# Designing a minibinder for the TIGR03067 domain-containing protein from Gemmata

Target, TIGR03067 domain-containing protein: MKWATSAVVLAMCAAGYGADPTPETELKALKGSWVAESEELNGVVTPKEKLDRTLVVEGDKATNTFKRGAATHTSEVKLVLDPSKAPKLMDMLGKDFERKAIYKLEDGKLWVCVQHDPKKGRPTGFKTTAGSGYGVAVYVKKK

Starting binder, 70 residues: MEREPLDSEDVLEFLAQLALFRPPMTLEEYEKAVAEEFGVEELTEEDKEMIERLLDIVDPPQREYDKERQ

A model of the two together, with the target as the first chain:
């Protein structure tokens, strides 16, 4: 009976337990439209009645749109993810700027914390305080 | 001036919302955005001074950025 190769195949299947996250699989998990349910910057919380922020992820491109009054404010960045770290790392690369961030997918929600102060390092958590430079949004999938 | 001063808490909340996840903006760009949001044609000098101080809370690196660019 020539089943020795079957044992090797079984070990290979075991090595694929839930496939470790990669930048590519994480981008696929982020793909789509997200609506902010909360946001804050440096401890300043956006009131719920003024909250109108959407994040659209397609490939490695993220488009952030915030509406207030008659105005619409849009920005676009490229995402570079490293899901091998805890918390998972996210770099946001714009035309003339970059931001160091972290993210998590938890209970169907996307948490993003971004360091806005170029003199300070990547966030260590998802809470903001005055002077932290941290901006946090919690997103739910639109569809 | 006859016009009521802009409410600093409302302006602070707007500035935080505007700065969140956005590329760096100049002080002049923030001022223009505030004028548009609050429906005023011209900011008073008191309004501009208040905006500058609130940006020290919301986006302190922006003041340093503005100085270095212009």
């Amino acid at each position: 009976m020539k089943w020795a190769t079957s044992a090797v195949v079984l070990a290979m299947c075991a090595a694929g337990y839930g496939a470790d996250p990669t930048p590519e699989t994480e981008l696929k998990a982020l793909k789509g439209s997200w609506v902010a349910e909360s946001e804050e910057l440096n401890g300043v919380v956006t009131p719920k009645e003024k909250l109108d922020r959407t994040l659209v992820v397609e490939g490695d491109k993220a488009t952030n749109t915030f509406k207030r009054g008659a105005a619409t404010h849009t920005s676009e960045v490229k995402l570079v993810l490293d899901p091998s770290k805890a918390p998972k790392l996210m770099d946001m690369l714009g035309k003339d700027f970059e931001r160091k961030a972290i993210y998590k997918l938890e209970d169907g929600k996307l948490w993003v914390c971004v360091q806005h102060d170029p003199k300070k390092g990547r966030p260590t958590g998802f809470k903001t305080t005055a002077g932290s430079g941290y901006g946090v949004a919690v997103y739910v999938k639109k569809k | 001036m006859e016009r009521e001063p802009l409410d600093s808490e409302d302006v602070l909340e707007f500035l935080a919302q505007l700065a969140l996840f956005r590329p760096p903006m100049t002080l002049e760009e923030y001022e223009k955005a505030v004028a548009e949001e609050f429906g005023v044609e011209e900011l008073t000098e008191e309004d501009k001074e208040m905006i500058e101080r609130l940006l020290d809370i919301v986006d302190p690196p922006q003041r340093e950025y503005d100085k270095e660019r212009q």

Every structure and every effect on binding described here is computed, and none has been measured.

## Helix 1, from Glu13 to its end

The first mutation is Glu13→Ile. Glu13 sits on the binder's helix 1, where its side chain lies against the target's Pro47. The mutation swaps a charged side chain for a greasy, branched one of moderate size. The result is a predicted gain, and Ile13 becomes part of the working design. Ile13 still rests on Pro47, so the partner is unchanged while the chemistry facing it is new. Nearby, the binder's Asp10 now forms a salt bridge with the target's Arg68, while two backbone hydrogen bonds, from the binder's Leu20 to the target's Arg53 and from the binder's Ile57 to the target's Asn42, drop out. A likely reason for the gain is that a nonpolar side chain suits proline better than a carboxylate does.

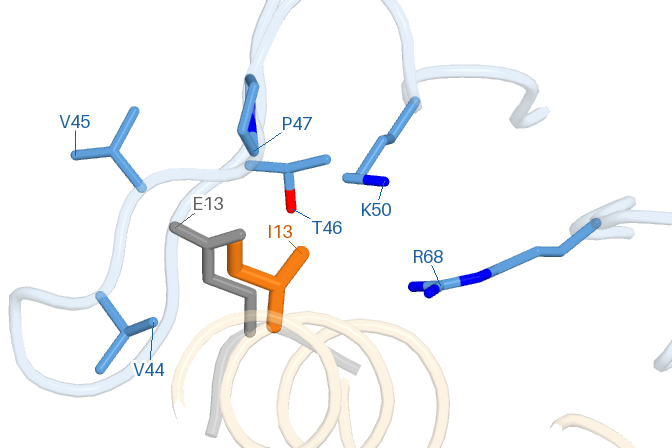
Close-up of Glu13→Ile, with the old side chain in gray, the new one in orange and the target's Val44, Val45, Thr46, Pro47, Lys50 and Arg68 in blue. These views use one predicted model apiece and draw its polar contacts as dashes; a bond that most other predictions lack is treated as absent in the text.

Ala19→Pro comes next, at the end of helix 1. The alanine makes only glancing contact with the target's Leu41 and His116. This design carries a predicted loss, so Ala19 stays. The contacts do not account for it: Pro19 rests on the target's Leu41, the binder's Leu20 reaches Leu41 as well and regains its backbone hydrogen bond to Arg53, and the backbone of the binder's Phe21 bonds to the target's Ser75. The cost may lie within the binder, since proline has no backbone N–H to offer and restricts the chain, which can strain a helix.

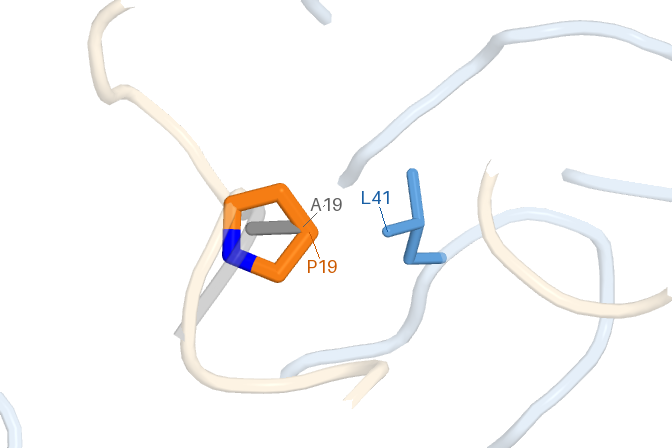
Close-up of Ala19→Pro beside the target's Leu41.

## The loop after helix 1

Phe21→Ile changes a loop residue with a broad reach. Phe21 packs against the target's Arg53, Asn64, Val114, His116, Gly135, Val136 and Ala137, and its backbone hydrogen-bonds to His116. Replacing it brings a predicted loss, and the working design keeps Phe21. Ile21 turns to another patch, touching the target's Asn64, Phe66, His73, Thr74 and Ser75, with its backbone now bonded to Ser75. Around it, the binder's Ile13 gains Thr46, Leu20 gains Leu41 and Glu37 gains a hydrogen bond to His73. In exchange, Ala16 leaves Val44, Leu18 leaves His73, and the side chain of Arg22 gives up its bond to the backbone of Thr74. One plausible reading is that the greasy isoleucine is poorly matched to a patch made mostly of polar residues.

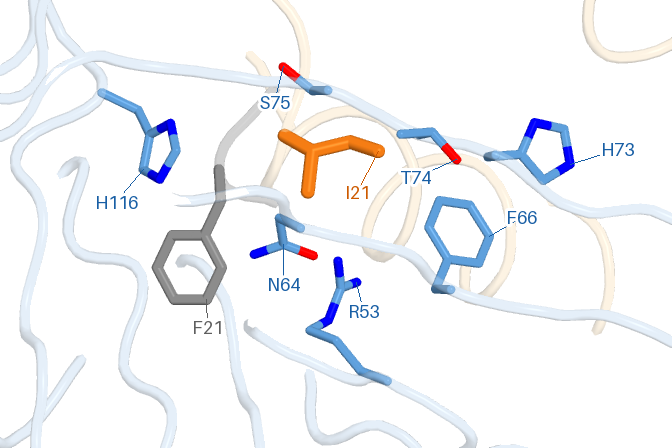
Close-up of Phe21→Ile, with the target's Arg53, Asn64, Phe66, His73, Thr74, Ser75 and His116.

The neighboring position is tested with Leu20→Tyr. In the working design Leu20 packs on the target's Glu39, Arg53 and Gly135. Tyrosine is larger and aromatic, and it carries a hydroxyl. The design shows a predicted loss and is set aside. Tyr20 keeps Arg53 and Gly135, gives up Glu39, and adds His116, Val136 and Ala137, three residues that Phe21 also uses. Phe21 is displaced in turn: it loses its packing on Arg53, Val114 and Gly135, and picks up the target's Leu55 and Val77 plus a backbone bond to Ser75. The bulk of tyrosine probably crowds a space that Phe21 already fills.

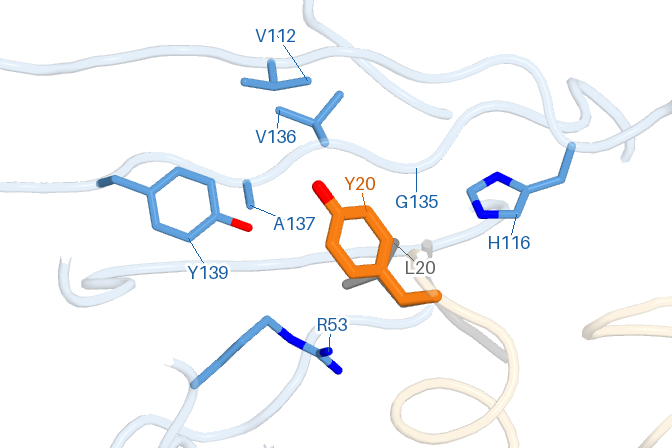
Close-up of Leu20→Tyr, with the target's Arg53, Val112, His116, Gly135, Val136, Ala137 and Tyr139.

## Outer helices and the face of helix 1

Glu28→Lys/Arg69→Lys changes two residues that have no lasting contact with the target. Glu28 is on helix 2 and Arg69 on helix 4, near the end of the chain. The first mutation reverses a charge, and the second keeps a positive charge on a different side chain. Together they give a predicted gain, and both lysines are carried forward. Neither lysine settles against the target, and no other contact changes, so the contacts leave the gain unexplained. Nor can it be assigned to one of the two, since they were not tried separately.

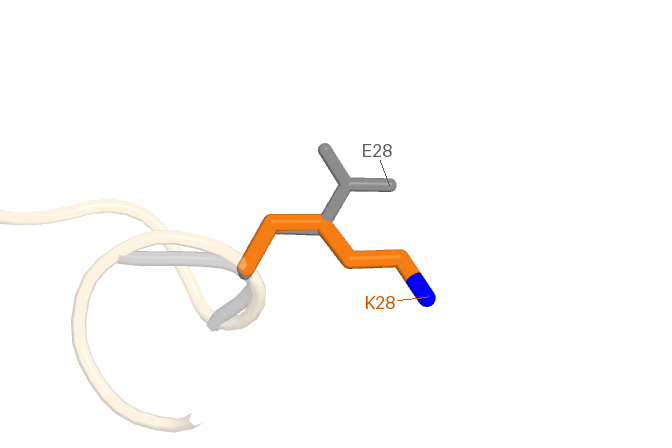
Close-up of Glu28→Lys, where no target residue is close enough to be drawn.

Leu12→Phe/Gln17→Met returns to helix 1. Leu12 packs on the target's Val44. Gln17 does more: it packs on Thr46 and Phe66, its side chain hydrogen-bonds to the backbone of Lys50 and to Arg68, and its own backbone bonds to Arg53. The pair suffers a large predicted loss, and the working design is unchanged. Phe12 still sits on Val44. Met17 packs on Thr46, Lys50 and Phe66 and retains the backbone bond to Arg53, but both side-chain hydrogen bonds are gone, and Phe21 no longer touches His116. Methionine's nonpolar side chain cannot replace the bonds glutamine made, which may explain much of the loss, although the part played by Phe12 is not isolated.

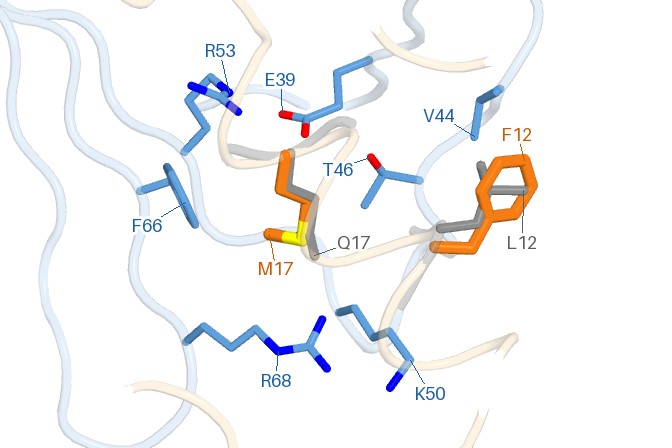
Close-up of Gln17→Met/Leu12→Phe, with the target's Glu39, Val44, Thr46, Lys50, Arg53, Phe66 and Arg68.

Pro60→Leu is on helix 4, where the proline lightly brushes the target's Asn42. The outcome is a predicted loss, and Pro60 remains. Leu60 finds no lasting contact of its own. Next to it, the binder's Pro61 comes away from the target's Pro118, while the backbone of Phe21 gains a bond to Ser75. Leucine is more flexible than proline, and that may leave Pro61 less firmly placed.

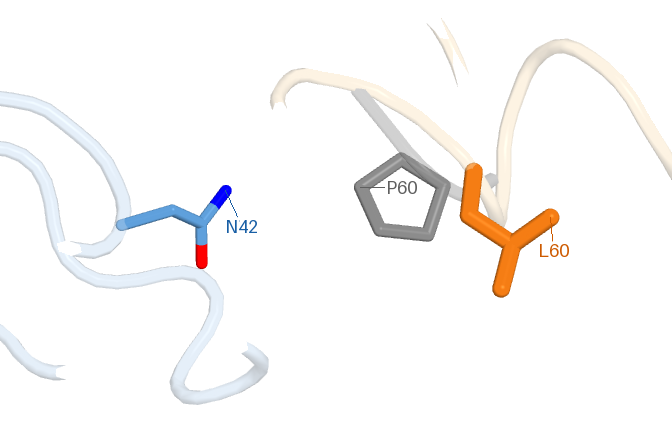
Close-up of Pro60→Leu near the target's Asn42.

Phe14→Tyr/Ile57→Val pairs a helix 1 residue with one on helix 3. Phe14 packs on the target's Phe66 and Arg68, and the backbone of Ile57 hydrogen-bonds to Asn42. No clear change is predicted, and the working design stands. Tyr14 keeps both of its partners and adds a hydrogen bond to the target's His73. Val57 loses the backbone bond and only grazes Asn42 and Val44. The binder's Arg22 trades its bond to the backbone of Thr74 for packing on Phe66, and Pro23 gains Ser75. Tyrosine preserves the aromatic ring, which probably helps it stand in for phenylalanine, but any separate effects of the two mutations could be offsetting each other.

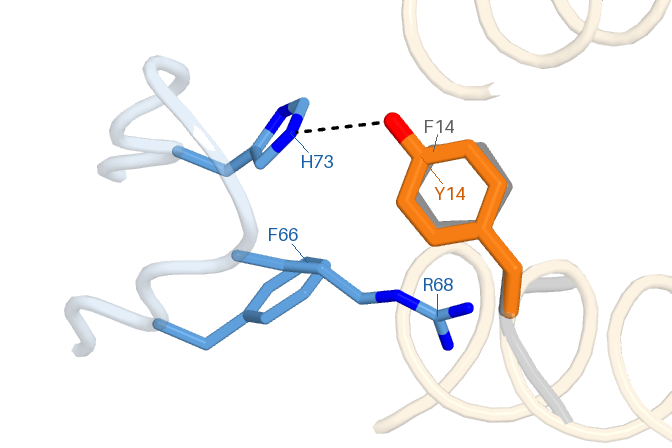
Close-up of Phe14→Tyr, with the target's Phe66, Arg68 and His73.

Leu54→Ala trims a helix 3 side chain that has no lasting contact with the target. The prediction is essentially level, so the leucine is retained. Ala54 makes no target contact either, and the rest of the interface is unaltered. A side chain that does not meet the target has little direct say in binding, which fits the result.

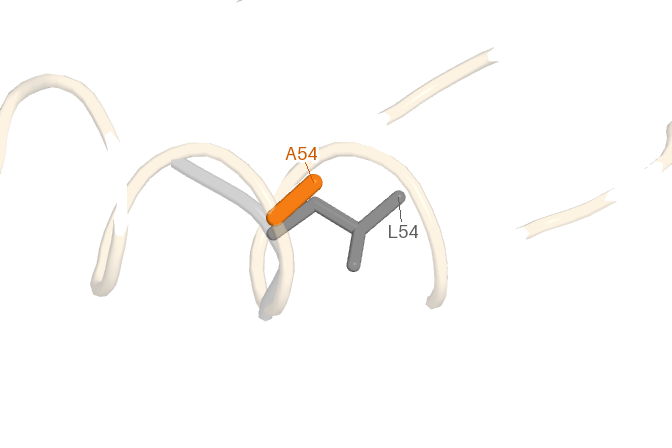
Close-up of Leu54→Ala, where no target residue is close enough to be drawn.

## The loop again, from Phe21 to Pro24

Phe21→Gly/Arg22→Gly strips two adjacent side chains from the loop. One is Phe21, with its broad packing. The other is Arg22, whose side chain hydrogen-bonds to the backbone of the target's Thr74 and whose backbone bonds to Arg99. Here too there is no clear predicted change, and the working design keeps both original residues. The glycines retain the backbone bonds, Gly21 to His116 and Gly22 to Arg99, but all of Phe21's packing disappears. Phe14 gains His73 and Ala16 gains Leu41. The surviving backbone bonds may soften the change, yet the contacts do not fully explain how so much packing can go at so little predicted cost.

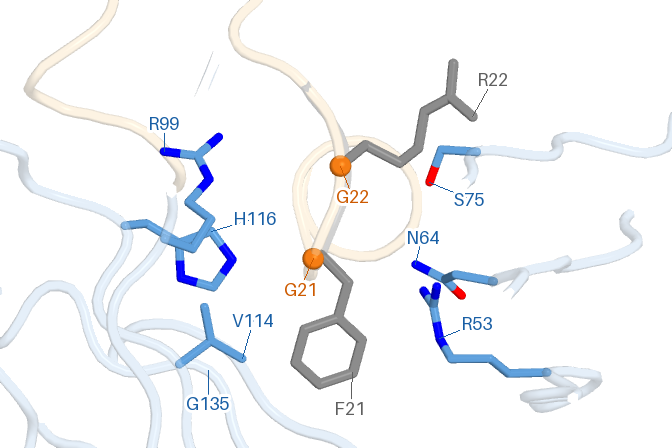
Close-up of Phe21→Gly/Arg22→Gly, with the target's Arg53, Asn64, Ser75, Arg99, Val114, His116 and Gly135.

Pro24→Ser alters the far end of the loop, where Pro24 packs on the target's Phe97. The design takes a predicted loss, and the proline stays. Ser24 leaves Phe97 and only skims Arg99. Phe21 shifts too, gaining a backbone bond to Ser75 but losing its packing on His116, Gly135 and Val136. Serine is small and polar, so it probably makes a poor partner for an aromatic ring.

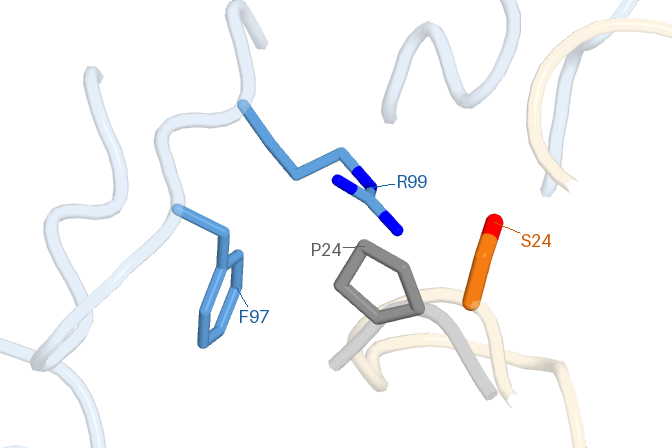
Close-up of Pro24→Ser, with the target's Phe97 and Arg99.

Arg22→Gly/Pro61→Thr removes the arginine side chain again, this time alongside a change on helix 4, where Pro61 packs on the target's Asp117 and Pro118. The design comes out about even with the working design in the prediction, and it is not adopted. Gly22 keeps its backbone bond to Arg99, and Thr61 still touches Asp117 and Pro118. The binder's Ala19 gains a backbone bond to His116, Leu20 gains Leu41, and Phe21 makes the same exchange as in the serine design. Threonine's preserved contacts may help explain the tolerance, though the pair does not show what either mutation does alone.

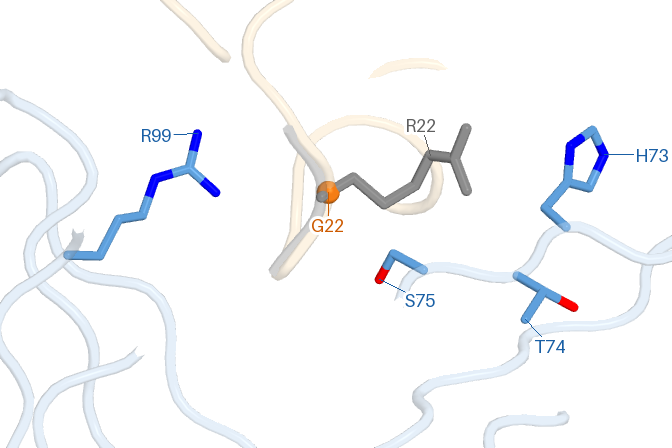
Close-up of Arg22→Gly, with the target's His73, Thr74, Ser75 and Arg99.

## Gln17 and an outlying site on helix 3

Gln17→Tyr tests the glutamine on its own. As before, its side chain bonds to the backbone of the target's Lys50 and to Arg68, its backbone bonds to Arg53, and it packs on Thr46 and Phe66. A large predicted loss follows, and Gln17 is kept. The whole binder shifts on the target. Tyr17 packs on Phe66 and His73, and its side chain bonds to the backbone of Thr74. The binder's Asp7 and Glu9 form new salt bridges with Lys50, but Asp10 loses Arg68, Leu12 loses Val44 and Phe14 loses Phe66. Tyrosine is probably too large to take glutamine's place without moving the helix.

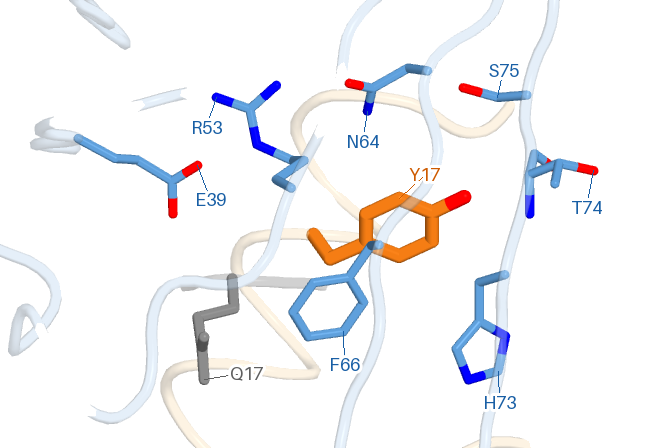
Close-up of Gln17→Tyr, with the target's Glu39, Arg53, Asn64, Phe66, His73, Thr74 and Ser75.

Glu49→Ala removes a charge on helix 3 from a residue without lasting target contact. No clear change is predicted, and Glu49 remains. Ala49 does not reach the target, and the other contacts hold, in keeping with a position outside the interface.

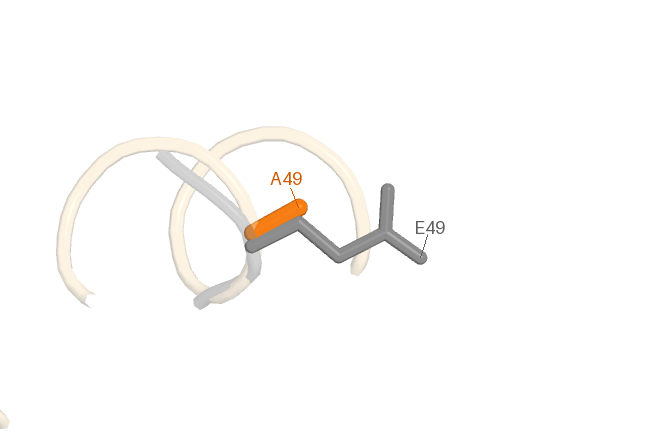
Close-up of Glu49→Ala, where no target residue is close enough to be drawn.

## Leu20 together with Arg22

Leu20→Ile/Arg22→Tyr changes two loop residues at once. Leu20 packs on the target's Glu39, Arg53 and Gly135, and its backbone now bonds to Arg53. Arg22 has its side-chain bond to the backbone of Thr74 and its backbone bond to Arg99. The pair gives a predicted loss and goes no further. Ile20 touches Glu39, Leu41 and Gly135 but loses both its packing on Arg53 and its backbone bond there. Tyr22 packs on His73, Thr74 and Ser75 and keeps the bond to Arg99. Phe21 again leaves His116, Gly135 and Val136. Isoleucine is as greasy as leucine but shaped differently, so fit may matter here, though Tyr22 could be equally responsible.

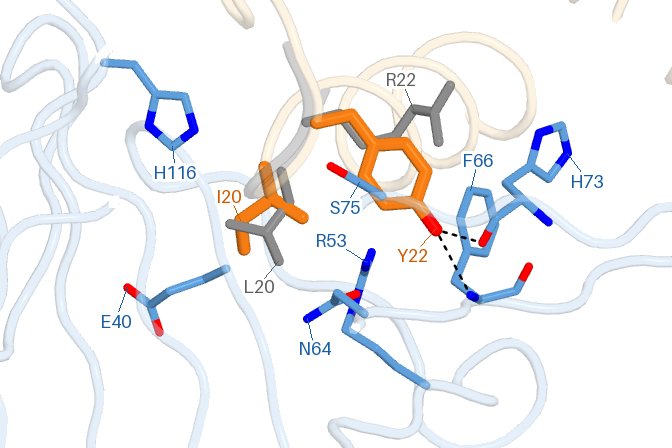
Close-up of Leu20→Ile/Arg22→Tyr, with the target's Glu40, Arg53, Asn64, Phe66, His73, Ser75 and His116.

Leu20→His/Arg22→Tyr keeps the same tyrosine and places a polar ring at position 20, against the same target residues. This time the predicted loss is large, and the working design is retained. His20 holds Glu39, Arg53, Gly135 and the backbone bond to Arg53, then adds Val136, including a side-chain bond to its backbone. Tyr22 packs on Phe66, His73, Thr74 and Ser75, and its side chain bonds to the backbones of His73 and Thr74. Phe21, however, loses Arg53 and every contact with His116, moving toward the target's Met92 and Ser75. With Tyr22 common to both pairs, histidine is predicted to do worse than isoleucine in this setting, perhaps because it is more polar.

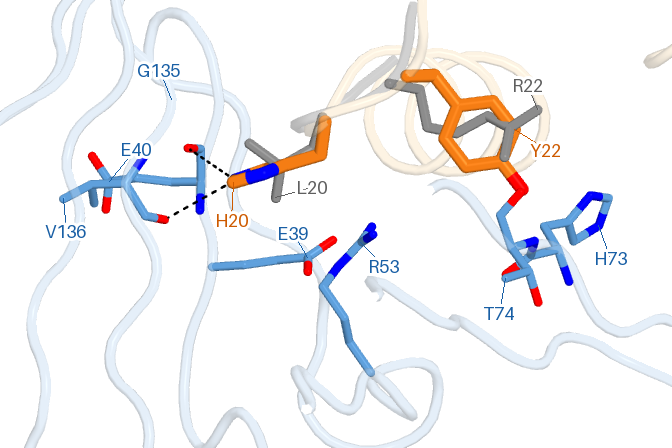
Close-up of Leu20→His/Arg22→Tyr, with the target's Glu39, Glu40, Arg53, His73, Thr74, Gly135 and Val136.

## Position 13 with helix 3

Ile13→Glu/Val58→Leu restores the original acid at position 13 and enlarges a helix 3 side chain. Ile13 packs on the target's Pro47, and the backbone of Val58 bonds to Asn42. The pair shows a large predicted loss, leaving the working design as it was. Glu13 still touches Pro47, while Leu58 gains Leu41 and keeps its backbone bond. The binder's Asp10 loses its salt bridges with Lys50 and Arg68, Phe14 leaves Phe66, and Pro23 gains Ser75. A second acid close to Asp10 may disturb its pairing with those basic residues, but the share due to Leu58 is unknown.

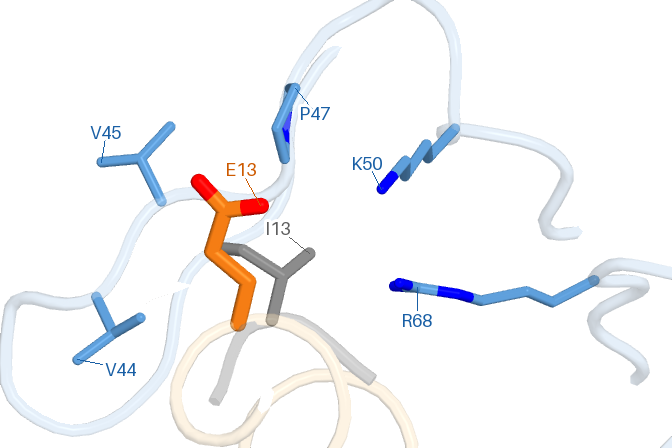
Close-up of Ile13→Glu, with the target's Val44, Val45, Pro47, Lys50 and Arg68.

The best design therefore carries Glu13→Ile, Glu28→Lys and Arg69→Lys, with a large predicted gain over the starting binder.

Final design: MEREPLDSEDVLIFLAQLALFRPPMTLKEYEKAVAEEFGVEELTEEDKEMIERLLDIVDPPQREYDKEKQ

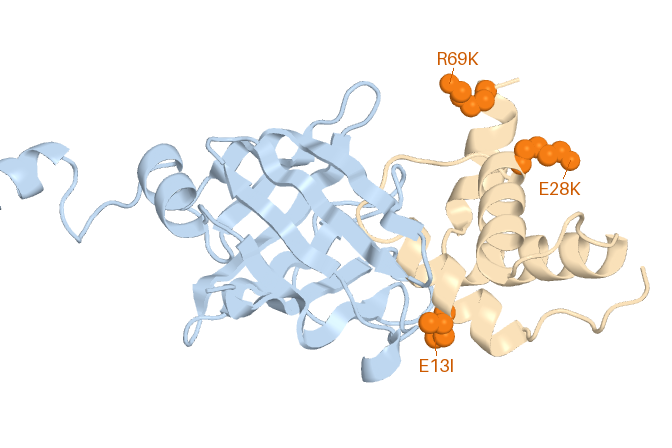
The whole final complex, with the target in pale blue, the binder in pale orange and the side chains that differ from the start as orange spheres.

## What this target wants from a binder

The predictions favor a helix 1 that mixes greasy and polar contacts. Position 13 calls for a nonpolar side chain against the target's Pro47: isoleucine alone brought a gain, and the return to glutamate, though paired, went with a large loss. Position 17 favors glutamine, which packs and hydrogen-bonds at once; tyrosine alone, and methionine in a pair, both fared much worse. Asp10 and Glu37 supply acids for the target's basic residues, although neither was mutated. An aromatic residue suits position 14, where tyrosine was tolerated in a pair.

In the loop, leucine is the best choice tried at position 20. Tyrosine there is unfavorable by itself, while isoleucine and histidine were tested only beside Tyr22. Position 21 is less settled: phenylalanine is favored over isoleucine, yet glycine was tolerated together with Gly22, so its broad packing cannot be called essential. Glycine at 22 was tolerated in two pairs, whereas tyrosine there appeared only in losing ones. Proline is favored over serine at 24, facing Phe97, and over leucine at 60.

It seems best to avoid proline at position 19, bulk at 17 or 20, and an acid at 13. Lysines at 28 and 69 are worth keeping as a pair, for reasons the contacts do not reveal. Above all, new contacts are a weak guide by themselves, since several designs gained them and were still predicted to bind less well.